The target is a tRNA (cytidine(34)-2'-O)-methyltransferase from Pseudomonadota.

Target sequence: MFHIVLVEPEIPPNTGNVIRLSANTGCTLHLIEPLGFSMDDRHMRRAGLDYHEYADVRRHADWATFLKAESPDPQRLFAFTTRGSHSMFDNAFAAGDWLVFGSETRGLPEALRETFPAPQRLRLPMVEGQRSLNLSNAVAVTVYEAWRQIQFSRPVP

Starting minibinder sequence: QDDFDDFDDFLDDFDFDNFDDFEDFGYGDFPNYIFNNILLELARFIKENPGDEEAVAMMKELIRRVKEIRRDFFEAQQ

Here is the predicted structure of the unmutated complex.
Amino acid sequence: MFHIVLVEPEIPPNTGNVIRLSANTGCTLHLIEPLGFSMDDRHMRRAGLDYHEYADVRRHADWATFLKAESPDPQRLFAFTTRGSHSMFDNAFAAGDWLVFGSETRGLPEALRETFPAPQRLRLPMVEGQRSLNLSNAVAVTVYEAWRQIQFSRPVP
Amino acid sequence: QDDFDDFDDFLDDFDFDNFDDFEDFGYGDFPNYIFNNILLELARFIKENPGDEEAVAMMKELIRRVKEIRRDFFEAQQ
Repeated sequence: MFHIVLVEPEIPPNTGNVIRLSANTGCTLHLIEPLGFSMDDRHMRRAGLDYHEYADVRRHADWATFLKAESPDPQRLFAFTTRGSHSMFDNAFAAGDWLVFGSETRGLPEALRETFPAPQRLRLPMVEGQRSLNLSNAVAVTVYEAWRQIQFSRPVP
Repeated sequence: QDDFDDFDDFLDDFDFDNFDDFEDFGYGDFPNYIFNNILLELARFIKENPGDEEAVAMMKELIRRVKEIRRDFFEAQQ
């Protein structure tokens, strides 16, 4: 299906919603540490999650460790940032794509964002001055747009 | 395609009172409560900022795209 990558997520309800979205769509979820919260059962249950929803979430100590462990195709990594060069709706997504999102308060670190080629830095159309869409809502719109482009082919659990 | 009249039609058809509190959508189901919440936030922004024509146009375009996603999902079910 797709890979969802949250870089240094800070807010447990947002990550909890993305965990549920990933489980329900058959996406693989990756969390790049540090996290602003604990992944223990208590915190996950306070976020409203069952164990089976978060048991398969992959955690990585940093971006370099993620790249080594997962070996993503560098041409299929897309960063979602307010500094993106064009709308994500104009991008052609494919199965197996890596959808990379930054933290709630800082977005993607500048050094990391600049490692993505300009055509792979995408944005949602957003109004300047408005706080961005909630992280989990931005992920949901992105995943379902990418899935729409592949004709909503069904993921296998 | 660039016609903003769809937004007024959307608001007229949107059932704010029939908004399900759906937290446990099934595997492969469309997350209506997430997308309805997004559409509600965007509609509220437009209502509260009527004089900001550029911002309103961007929010209307995002609403159109979100509606397209939902429409195409249900068409793919048939």

All structures and outcomes here are model predictions, not measurements, and real binding may differ.

The first design carries R65M, and predicted affinity drops sharply. R65, on binder helix 4, rests against target F89, but with methionine there the model cannot place the binder reliably. Methionine keeps a long, flexible chain, so the missing charged tip may be what matters. The starting design remains the current lead.

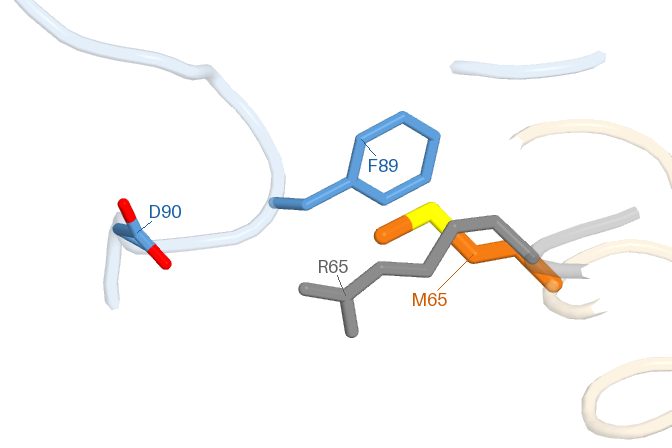
R65M near target F89 and D90, with the old side chain in gray, the new one in orange and target residues in blue. Here and below, any dashes link polar atoms that lie close in one sampled model; the discussion ignores those that don't recur across predictions.

E23Y, in a binder loop, leaves predicted affinity about the same. E23 hydrogen-bonds to target R20 through its backbone, whereas tyrosine finds no lasting partner. That bond appears dispensable, and the substitution is not kept.

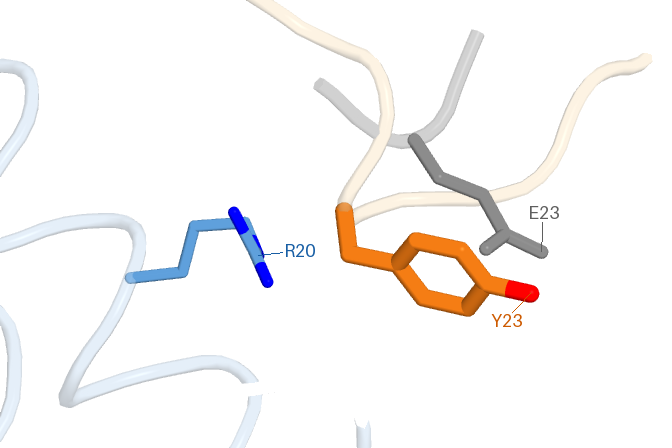
E23Y beside target R20.

With Q77M, near the end of helix 4, the prediction is essentially level. Glutamine only grazes target R154, while methionine lies against target F152. Binder E41 gains a hydrogen bond to the backbone of target N134, but binder F25, G28 and D29 lose contacts with target L21, N24 and Y144, respectively. The gains and losses may cancel, and the current lead stands.

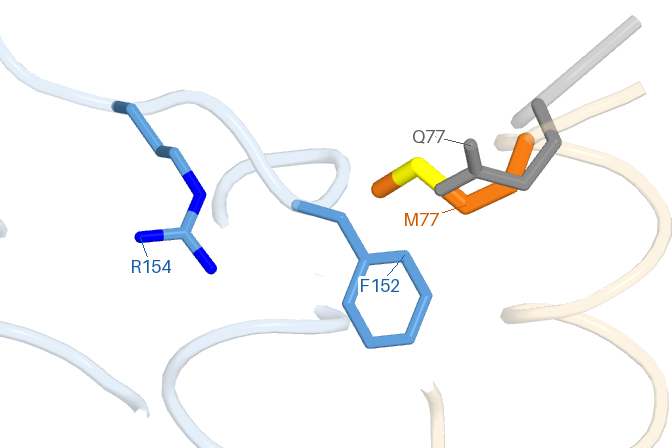
Q77M with target F152 and R154.

F45Y, on helix 3, is predicted to bind about as tightly as the current lead. Phenylalanine contacts V127 in a target loop, and tyrosine contacts R131 in the same loop instead. The position seems to accept an added hydroxyl without benefiting from it, so F45 stays.

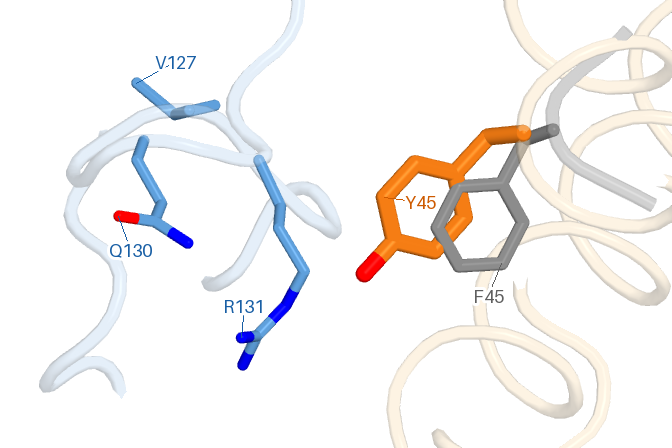
F45Y with target V127, Q130 and R131.

F73N makes the binder far less likely to bind, by the model. F73, on helix 4, sits among the target aromatics Y144, W147 and F152, and the asparagine design has no dependable docked position. A small polar amide is probably a poor replacement for a large ring in this hydrophobic cluster.

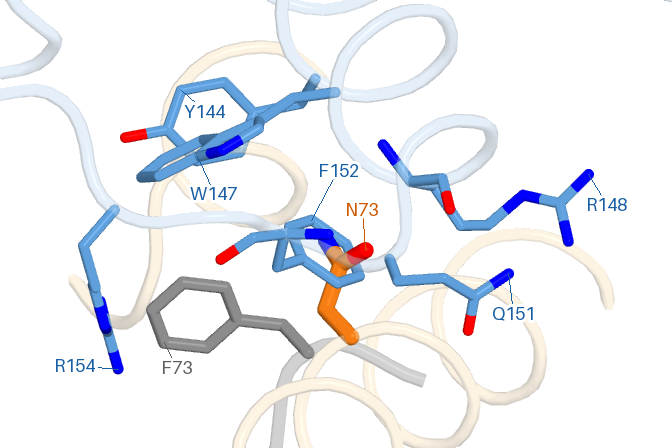
F73N laid onto the earlier pose, with target Y144, W147, R148 and F152.

F35M produces no clear change in predicted affinity. On helix 3, phenylalanine touches target A140 and Y144, and methionine retains only Y144. Binder I38 picks up A140, binder F30 reaches target N24 and the E41 bond to target N134 appears, while binder F25 loses its contacts. Neighbors seem able to compensate for the missing ring, but the substitution is not carried forward.

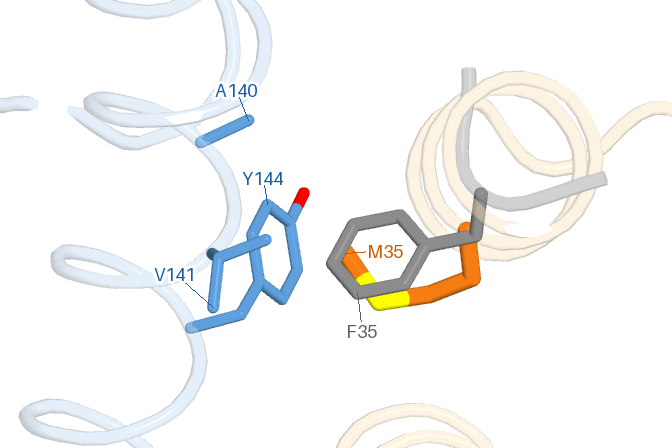
F35M with target A140, V141 and Y144.

The I69E design comes out far behind in the prediction. I69, on helix 4, packs against target Y144 and E145, and with glutamate the model no longer settles on a binding mode. The likely cost is twofold: hydrophobic packing is lost, and a negative charge is placed beside the target's own glutamate.

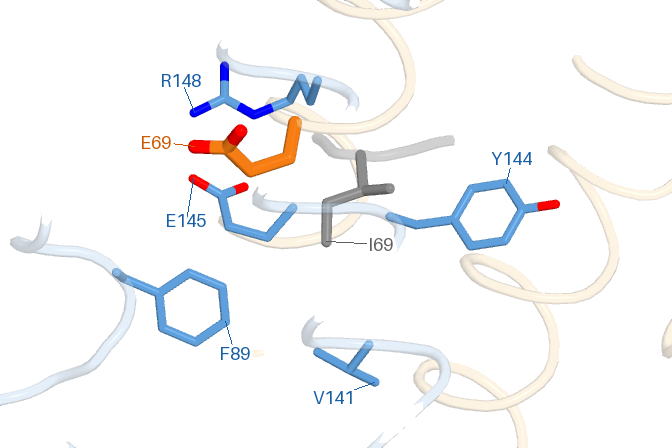
I69E laid onto the earlier pose, with target Y144, E145 and R148.

R65L is predicted to bind much more weakly. Leucine touches target F89 just as arginine does. Elsewhere, binder L42 gains target L133 and binder D52 forms a salt bridge with target R131, while binder M59 loses target M126. These contacts do not readily explain so large a drop. Since methionine also fares badly here, arginine probably supplies something beyond nonpolar contact, perhaps a favorable charge near target D90.

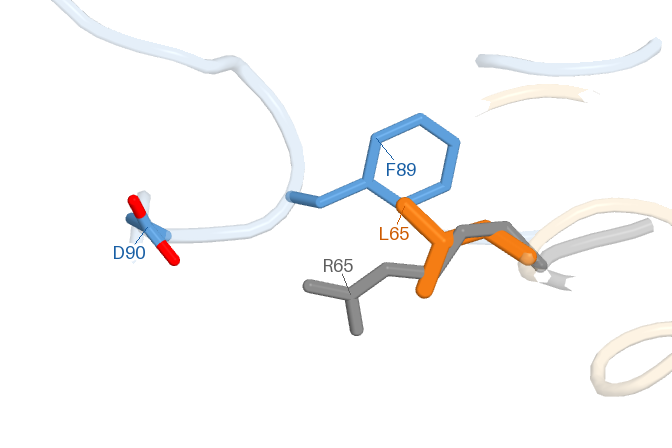
R65L near target F89 and D90.

Predicted affinity holds roughly steady with E23P. Like tyrosine, proline gives up the backbone hydrogen bond to target R20 and makes no persistent contact of its own. Such different replacements being tolerated suggests that this loop position contributes little. The current lead is unchanged.

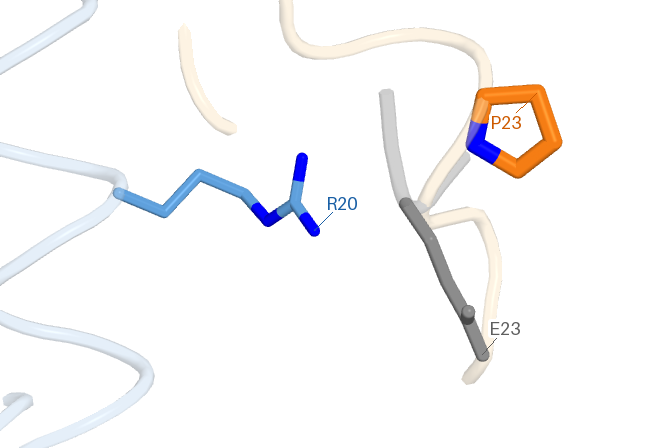
E23P beside target R20.

F73I decreases predicted affinity. Isoleucine keeps the contacts with target Y144 and F152 but not with W147, and the binder shifts. Binder F30 gains target N24, E41 packs and hydrogen-bonds with target N134, and F25 comes away from target L21 and N24. The penalty is milder than with asparagine, suggesting that hydrophobicity does part of the job here and the ring's size and shape do the rest.

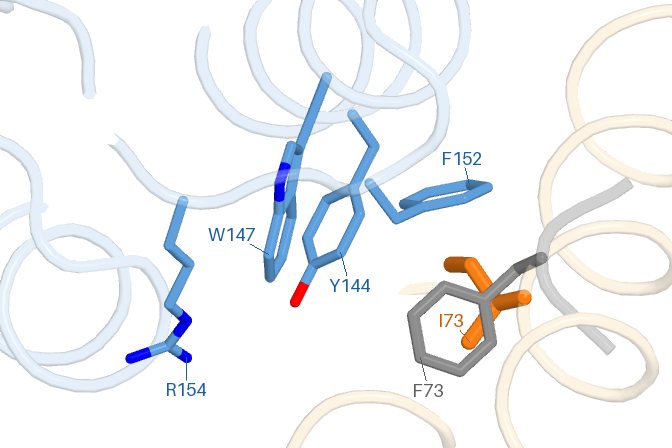
F73I with target Y144, W147 and F152.

The I38T design roughly ties with the current lead in the prediction. I38, on helix 3, contacts target L133, N137 and V141. Threonine holds only L133, while binder I34 takes up N137. A smaller branched side chain apparently suffices when a neighbor fills in, though it offers no advantage and I38 is retained.

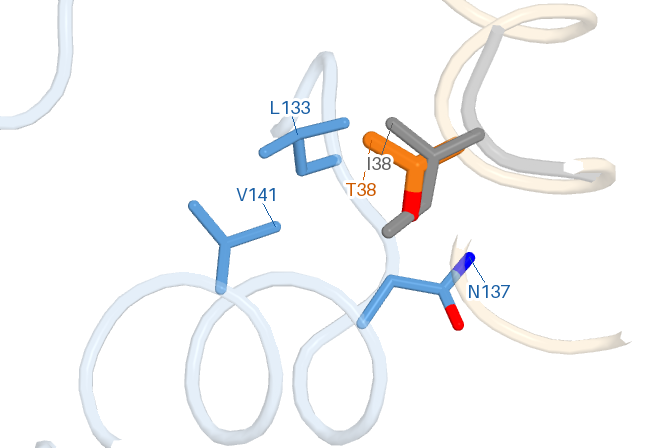
I38T with target L133, N137 and V141.

With F45H, predicted affinity decreases steeply. In place of the phenylalanine contact with target V127, there is no trustworthy arrangement of the complex at all. Because tyrosine is tolerated, the position may need a large, mostly nonpolar ring, whether for the target loop or for the binder's own packing, and histidine is smaller and more polar.

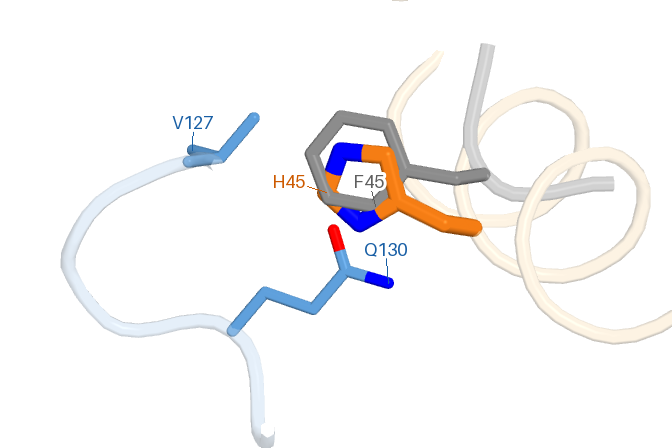
F45H laid onto the earlier pose, with target V127 and Q130.

Y27F makes little difference to the prediction. Both rings lie against target N24 from the start of helix 3, so the hydroxyl seems unnecessary. The starting design is still the current lead.

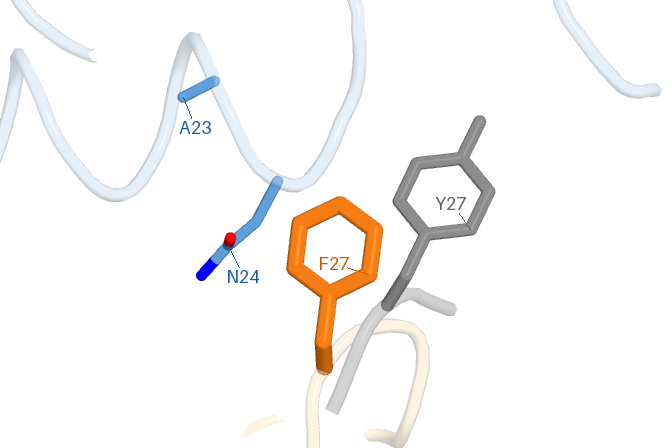
Y27F with target A23 and N24, the old binder laid onto the new pose.

F30D increases predicted affinity. F30, early in helix 3, packs against target Y144, whereas aspartate has no consistent target contact. The binder shifts: its I34 takes over Y144, E41 packs against target N134 and hydrogen-bonds to its backbone, and F25 leaves target L21 and N24. Removing the bulky ring may let helix 3 seat better. Similar changes at E41 and F25 accompany F73I, however, so they cannot explain the gain by themselves. The F30D design becomes the current lead.

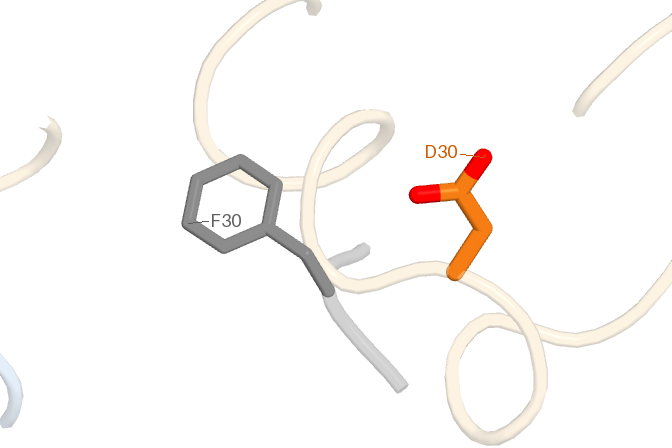
F30D, with the old binder laid onto the new pose and no target residue close enough to be drawn.

Added to this lead, I38H makes binding far less likely, by the model. I38 now lies against target N137, A140 and V141, and histidine leaves the binder without a reliable placement. Together with the tolerance for threonine in the starting design, this suggests a tight space that suits a compact branched side chain better than a polar ring. The substitution is dropped.

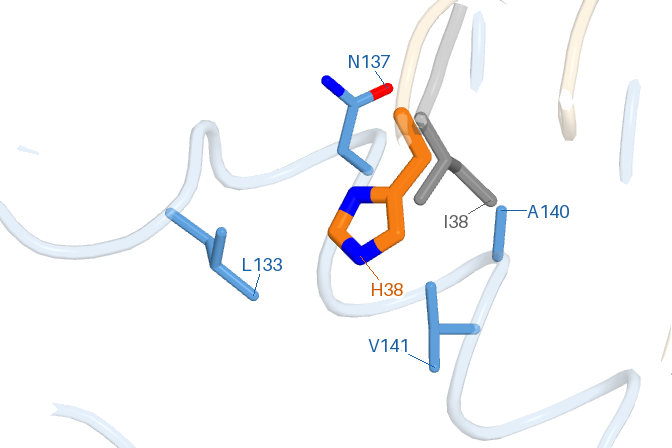
I38H with target L133, N137, A140 and V141.

P31A, also made on the F30D design, is predicted to bind more tightly. Proline and alanine both only brush target Y144, so direct contact does not account for the gain. The binder shifts again, and its D30 now packs against target N24. Alanine restores a backbone NH and relaxes proline's constraint, which may let this end of helix 3 adjust to the target. This design becomes the current lead.

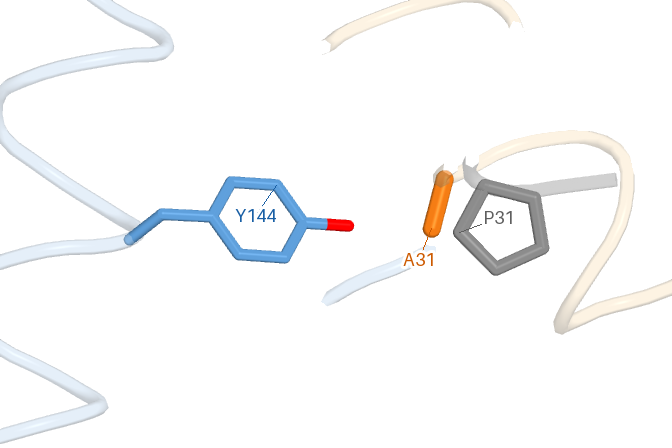
P31A beside target Y144.

The best design overall combines F30D and P31A. It comes out far ahead of the start in the prediction, with a confidently modelled interface.

Final sequence: QDDFDDFDDFLDDFDFDNFDDFEDFGYGDDANYIFNNILLELARFIKENPGDEEAVAMMKELIRRVKEIRRDFFEAQQ

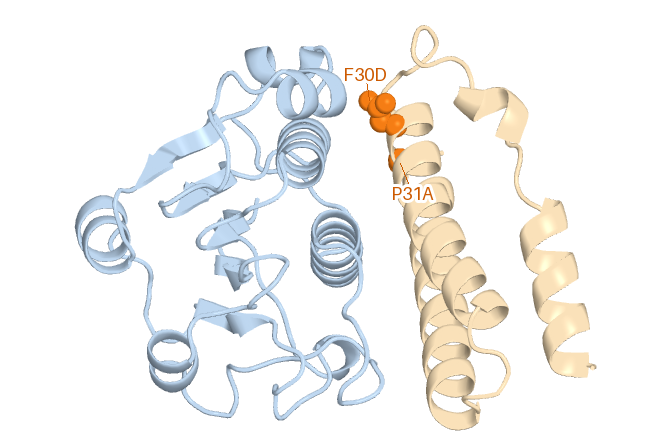
The final complex, with the target in pale blue, the binder in pale orange and the side chains that differ from the start as orange spheres.

Against this target, the predictions favor a mostly hydrophobic face formed by binder helices 3 and 4. On helix 4, they favor a large aromatic at position 73 for target Y144, W147 and F152, a nonpolar side chain at 69 against target Y144 and E145, and arginine at 65 beside target F89. Binder M58, M59, L62, V66, D72 and A76 complete that face in the model, though none is tested by substitution.

On helix 3, the predictions favor a compact branched residue at 38 against target N137, A140 and V141, with binder I34 and F35 covering target Y144. Phenylalanine or tyrosine suits position 45, although it is not a steady contact in the final complex. Aspartate at 30 with alanine at 31 is preferred over the original phenylalanine and proline. In the final model, binder D30 forms a salt bridge with target R20 and a hydrogen bond with N24, while binder E41 hydrogen-bonds to target N134 and N137.

Binder positions 23, 27, 35 and 77 accept the replacements tried with little predicted effect. The changes the model disfavors are a smaller side chain at 73, especially a polar one, a negative charge at 69, a nonpolar replacement for R65, and histidine at 38 or 45.